User: The target is the ribosomal protein S18 acetylase RimI-like enzyme from Thermodesulfobacteriota.

Target sequence: MLDFTALTADNFYDFEKEILSSEEVFPENIRESSESCLATLQSAGGMGLVAFFQGRYVGNVLGFQPLGEVFTDLKLHDVYGENSVNLIYLSNIVTLPEFQHQGFGRQLLKAFVNAAENAGFQKVGGHFRCNGSLKNFKALGGQELASFDNWYDTGETYTYCDLALGDCRPA

Starting minibinder: NSSSSASAEEERQNYGNLLIFLLLVYRRIRRRGGRMTDEQFEDLVEKIRRRAASESVAEKLLRVLRDMKNQ

Here is the predicted structure of the unmutated complex.
Amino acid sequence: MLDFTALTADNFYDFEKEILSSEEVFPENIRESSESCLATLQSAGGMGLVAFFQGRYVGNVLGFQPLGEVFTDLKLHDVYGENSVNLIYLSNIVTLPEFQHQGFGRQLLKAFVNAAENAGFQKVGGHFRCNGSLKNFKALGGQELASFDNWYDTGETYTYCDLALGDCRPA
Amino acid sequence: NSSSSASAEEERQNYGNLLIFLLLVYRRIRRRGGRMTDEQFEDLVEKIRRRAASESVAEKLLRVLRDMKNQ
Repeated sequence: MLDFTALTADNFYDFEKEILSSEEVFPENIRESSESCLATLQSAGGMGLVAFFQGRYVGNVLGFQPLGEVFTDLKLHDVYGENSVNLIYLSNIVTLPEFQHQGFGRQLLKAFVNAAENAGFQKVGGHFRCNGSLKNFKALGGQELASFDNWYDTGETYTYCDLALGDCRPA
Repeated sequence: NSSSSASAEEERQNYGNLLIFLLLVYRRIRRRGGRMTDEQFEDLVEKIRRRAASESVAEKLLRVLRDMKNQ
């Protein structure tokens, strides 16, 4: 059973060591920094969760409400056009390697989705590779809306998905 | 004073949003193995000055941007 703690700009430094160590699973040139995590948590609609198993750090998730230049840079006009969307964007989700393949990633994602609904968002959105995170997101009711080849020059195809919250939740 | 609190909160949110934008742009540049060009730098300076909620926010972001340029 995972335990979750809300991650905010006010308590970030209580978890900074664990959060930055989790980024070692990524290539150095795409790792989140303390400043990037704080920017997310300080931004409009910024939120996060830290997950623990029996007192041990397992991983974390971050999201924010994409506005202005960020909305454009994430290509969300391609998905939503000129429509107003009360959306939280899932910007980072990580589970430490020793805790992977135990269902913890799905539990963390579900906890984030529930927190987003409680905060009043209408949708959770994200760009996903064709991987376990995409499978888990779709299992929670996420829908594929667009495909982006060579996303951010990764050489990989990413799928933008969103998940409706509240009255639009799948049965 | 709720007006003061709202202004401080708005500046924090504005800083966070624009910093996210800068970090996304910088990540793209570094993934390509390149450096920020003078043209990219000037474009980002203009966007910061147009979008920053205050001179204080603009100055903080421009300091970050100059550090990125000097990498």

Reply: All structures and binding effects here are computed predictions, not experimental measurements.

User: The starting binder has no reliable pose, so its N17 and L24 have no known partners. Is the N17D, L24R variant predicted to bind less well?

Reply: Yes, less well. It also lacks a reliable pose, so contacts cannot explain why. The start remains the running best.

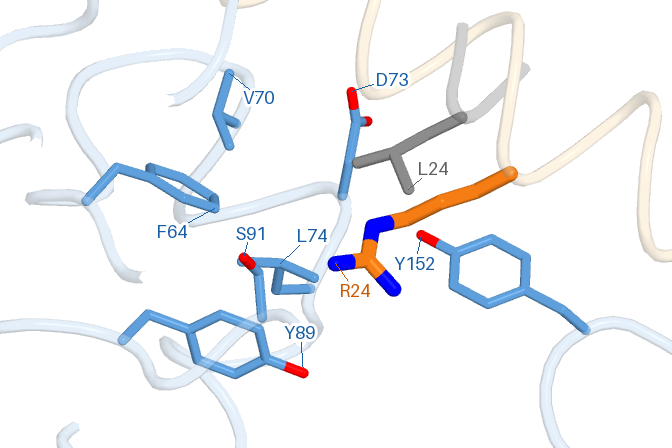
L24R is shown with target D73, L74 and Y152, with the old side chain gray, the new one orange and target residues blue. Only one of the repeated predictions is pictured each time, with dashes for its possible hydrogen bonds; the description keeps to bonds found in a majority of the models.

User: Is predicted binding lost with Q13S, Y15F and L19I, at first-helix positions with no established contacts?

Reply: Yes, it declines. The binder's placement stays uncertain, and no single mutation can be blamed.

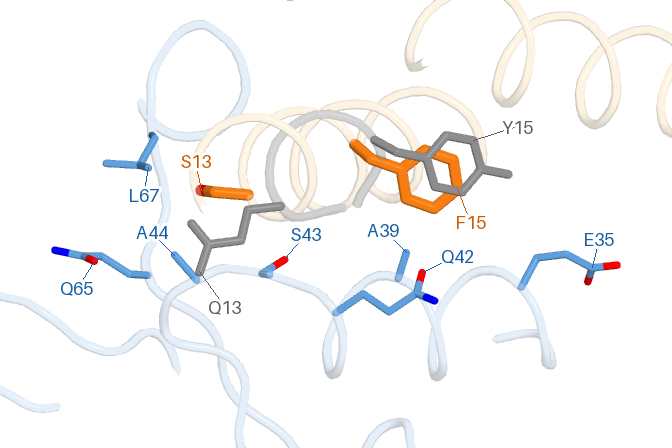
Q13S and Y15F are shown with target A39, Q42 and S43.

User: Binder F21 and R31 likewise have no assigned partners. Classify the predicted effect of F21R with R31Y on affinity: enhancing, neutral or detrimental?

Reply: Detrimental. A ring and a positive charge trade places along the helix, with no dependable interface to interpret.

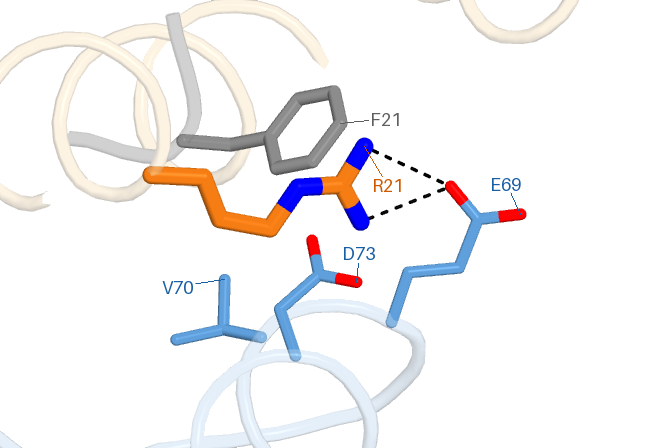
F21R is shown with target E69, V70 and D73.

User: Does modelled binding survive N17K, F21Y and R31Q intact, on that same unplaced helix?

Reply: No, it weakens. The pose is still unresolved, and the start is kept.

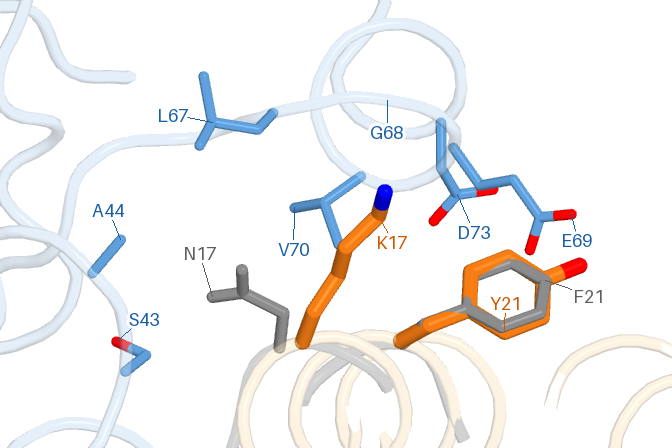
N17K and F21Y are shown with target L67, E69 and V70.

User: Suppose Q13P and R27K replace two residues without known contacts. Is the binder expected to become poorer?

Reply: Yes, poorer. Proline may disturb the helix, though no trustworthy pose supports that explanation.

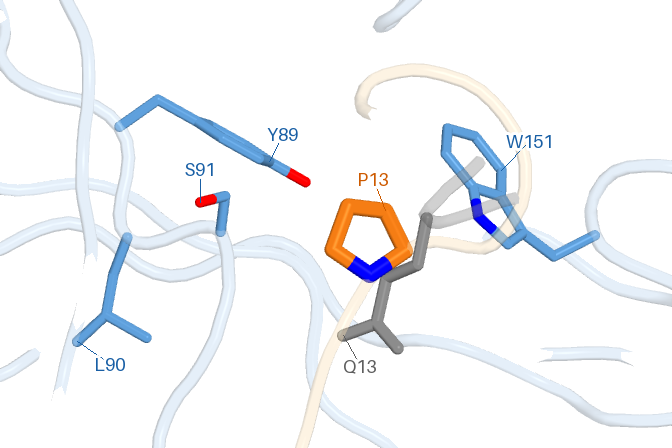
Q13P is shown with target Y89, L90 and W151, with the old binder laid onto the new pose.

User: Neither binder L24 nor Q40 has a defined partner. Would L24R with Q40E change predicted binding?

Reply: Yes, it becomes far stronger, and this variant is the new running best. A clear pose appears, in which binder R24 forms a salt bridge with target D73, lies against target L74 and Y152, and hydrogen-bonds to that tyrosine. Arginine's long stem and charged tip seem suited to this partly acidic, partly nonpolar patch. Binder E40, on the second helix, makes no lasting contact. R24 is thus the likelier contributor, but it is not isolated, and it brings no gain when paired with N17D.

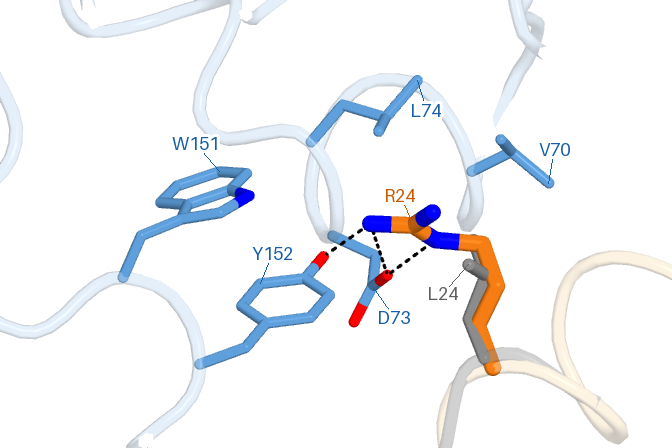
L24R is shown with target D73, L74 and Y152.

User: Binder F21 rests on target E69 and D73, while binder R28 pairs with target D73 and hydrogen-bonds to target Y152. Is the F21N, R28K variant predicted to bind less well than the running best?

Reply: Yes, far less well, with no settled pose. Asparagine lacks the ring's broad surface, and lysine offers fewer hydrogen bonds than arginine. Either loss could matter.

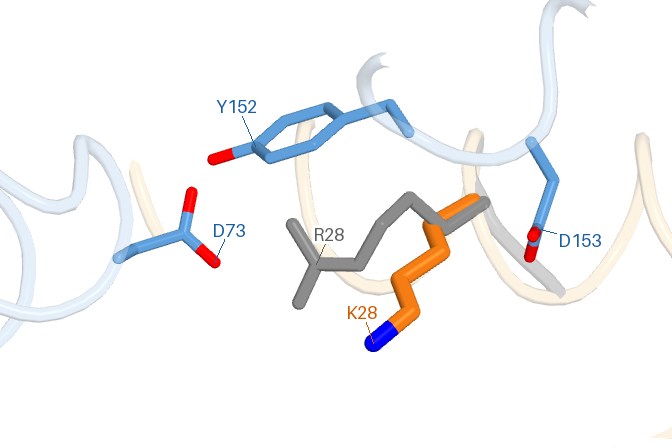
R28K is shown with target D73, Y152 and D153, with the variant laid onto the earlier pose.

User: Binder G16 grazes target A39, Q42 and S43, and binder D43 has no steady partner. Is predicted binding lost with G16A and D43E?

Reply: No, it's preserved at about the same level. Binder A16 sits more fully against those residues, E43 makes no lasting contact, and binder K47 gains a salt bridge to target E69. A methyl group apparently fits, but neither mutation is carried forward from this variant.

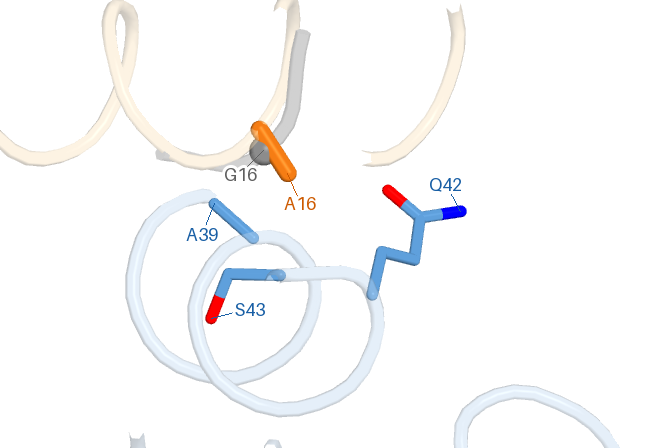
G16A is shown with target A39, Q42 and S43.

User: Binder L23 lies against target E35 and S36, while binder R24 and R28 engage target D73 and Y152. Is the predicted effect of L23F, R24K and R28K enhancing, neutral or detrimental?

Reply: Strongly detrimental, and the pose becomes uncertain. Lysine keeps the charge, so arginine's shape and hydrogen bonding may matter, although the bulkier F23 could also be responsible.

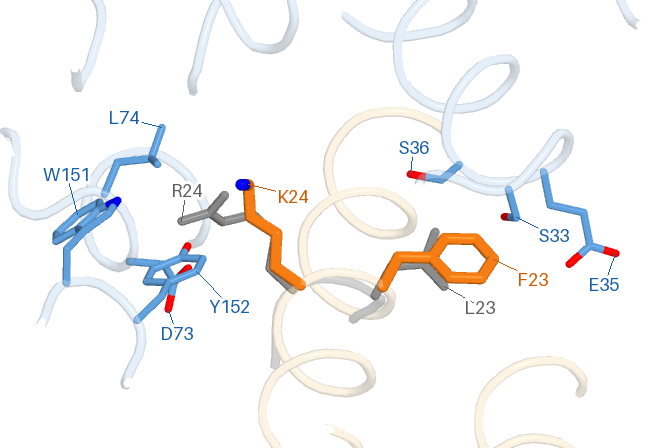
R24K and L23F are shown with target E35, S36, D73 and Y152.

User: Binder Q13 touches target S43 and A44, and binder N17 brushes target S43, F64, Q65, L67 and V70. Does modelled binding survive Q13M and N17I intact?

Reply: No, it weakens greatly, leaving no dependable contacts. Isoleucine branches near the backbone and may fit poorly, or the polar glutamine may be missed.

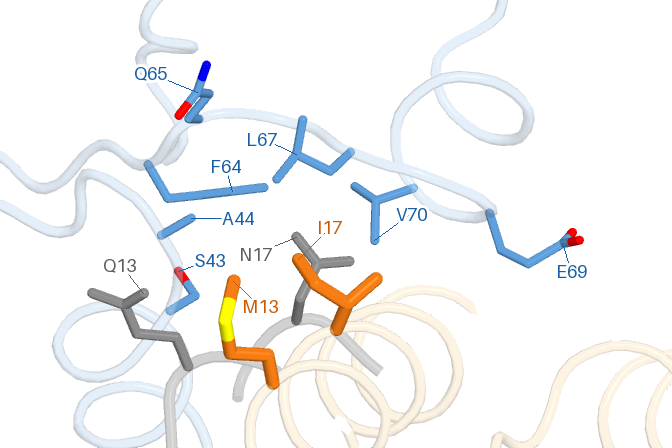
N17I and Q13M are shown with target S43, A44, L67 and V70.

User: Suppose G16A and N17L replace the binder's light contacts near target A39 and V70, respectively. Is it expected to become a poorer binder?

Reply: No, a better one, and this becomes the running best. Binder A16 nestles against target A39, Q42 and S43, and binder L17 against target L67 and V70. Meanwhile binder Q13 loses contact with target S43, and binder I20 with target V70. Leucine plausibly suits its nonpolar neighbors, and G16A with D43E is neutral, but the gain may need both mutations.

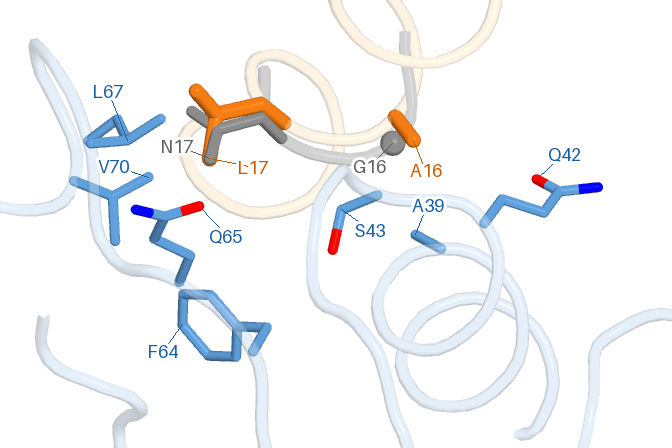
N17L and G16A are shown with target A39, S43, L67 and V70.

User: Binder R27 and R51 form salt bridges with target E32 and E69, respectively, and binder K60 has no steady partner. Would R27K, R51S and K60R change predicted binding?

Reply: Yes, it strengthens, and all three join the running best. Binder K27 keeps the bridge to target E32 and also leans on target I30. Binder S51 only skims target E69, and R60 stays unengaged on the binder's third helix. The added nonpolar contact may help, but with a salt bridge lost, the contacts do not fully explain the gain.

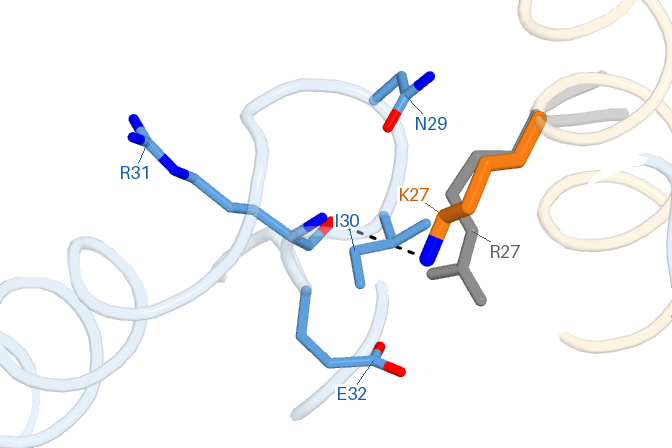
R27K is shown with target I30 and E32.

User: Binder A16 meets target A39, Q42 and S43, and binder L19 meets target E35 and A39. Is the A16F, L19V variant predicted to bind less well than the running best?

Reply: Yes, far less well, without a clear pose. Phenylalanine probably crowds a space that accommodates glycine or alanine, while valine shortens the reach of position 19 and favors helices less.

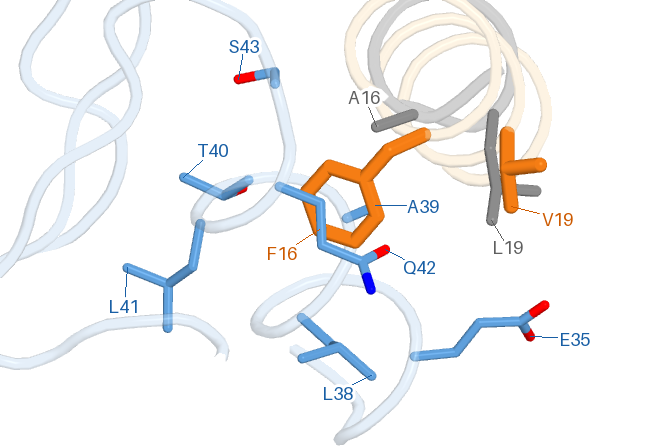
A16F and L19V are shown with target E35, A39 and Q42, with the variant laid onto the earlier pose.

User: Binder S5 has no lasting contact, and L17 rests on target L67 and V70. Is predicted binding lost with S5G and L17G?

Reply: No, it's roughly preserved, and the running best stays. Binder G5 remains unengaged, and G17 just grazes target S43 and V70. Binder R24 and R28 gain hydrogen bonds to target Y152, though R28 leaves target D153. Those bonds may compensate, and leucine at 17 appears dispensable here.

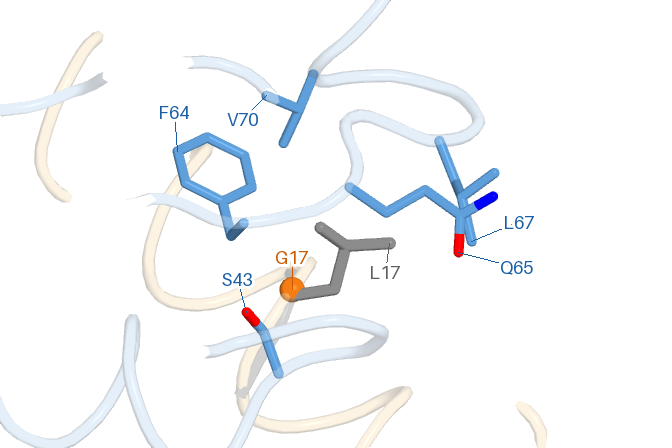
L17G is shown with target S43, L67 and V70.

User: Binder K27 contacts target I30 and E32, and binder S51 skims target E69. Binder R31 hydrogen-bonds to the backbone of target Y152 and lies along target D153 and T154. How would you classify the predicted effect of K27R, R31Q and S51L on affinity?

Reply: Strongly detrimental, with no reliable placement. Earlier designs hold a pose with R27, so suspicion falls more on the shorter, uncharged Q31 or on leucine near the target's acidic E69.

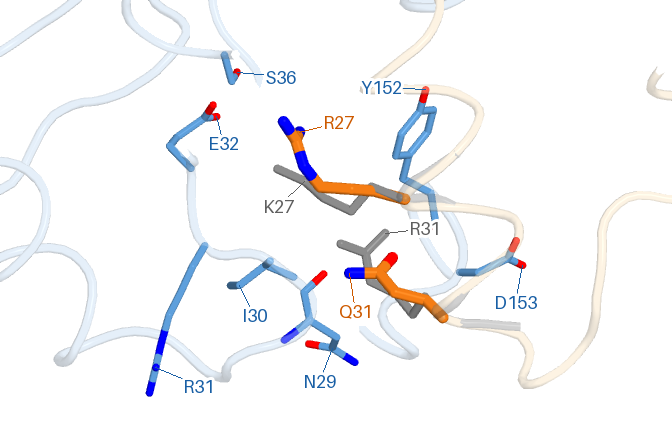
K27R and R31Q are shown with target I30, E32, Y152 and D153, with the variant laid onto the earlier pose.

User: Binder I20 sits against target A39, T40 and F64, and binder K47 against target E69. Does modelled binding survive I20M and K47E intact?

Reply: No, it weakens sharply, and the pose is unresolved. Flexible methionine may fill the site less snugly, and binder E47 may repel target E69. These effects cannot be separated.

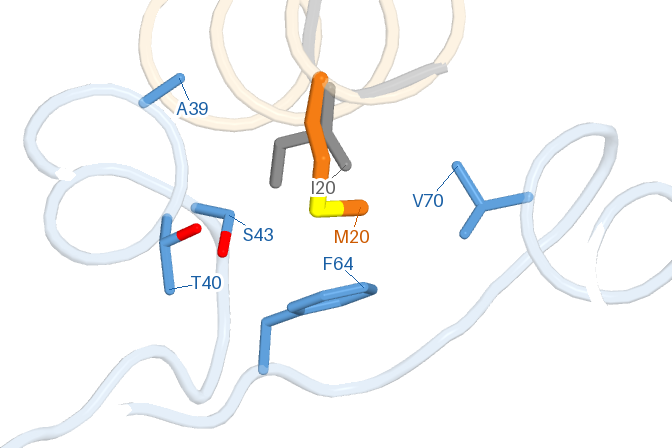
I20M is shown with target A39, T40 and F64, with the variant laid onto the earlier pose.

User: Which design is best overall?

Reply: The one carrying G16A, N17L, L24R, R27K, Q40E, R51S and K60R. It has a well-defined modelled interface and is predicted to bind far better than the start.

Final sequence: NSSSSASAEEERQNYALLLIFLLRVYKRIRRRGGRMTDEEFEDLVEKIRRSAASESVAERLLRVLRDMKNQ

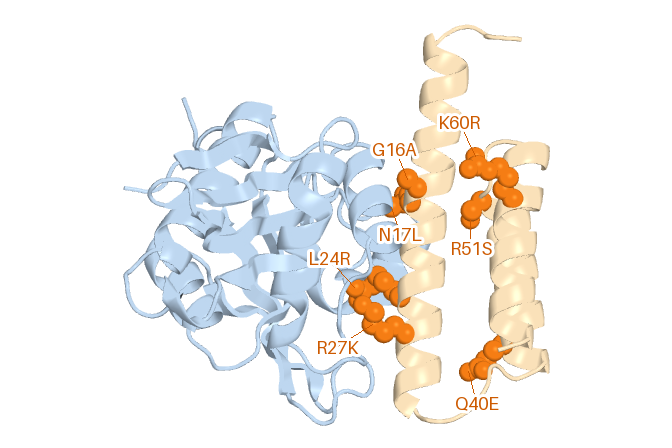
The final complex shows the target in pale blue and the binder in pale orange, with side chains that differ from the start as orange spheres.

User: What does this target want from a binder?

Reply: The predictions favor a first helix with a nonpolar stretch followed by a basic one. In the nonpolar stretch, small A16 and aliphatic L19, I20 and L23 cover the target's surface from E35 to S43, while binder F21 lies over target E69 and D73. Binder L17 reaches target L67 and V70, although glycine is tolerated there.

In the basic stretch, they favor arginines at 24, 28 and 31 around target Y152, with R24 bridging to target D73, and lysine at 27 beside target I30 and E32. The binder's second helix adds K47 and R50 against target E69.

They disfavor bulk at binder position 16, isoleucine at 17, loss of the ring at 21, replacement of those first-helix arginines and negative charge at 47. Each caution is an inference, since every variant combines mutations.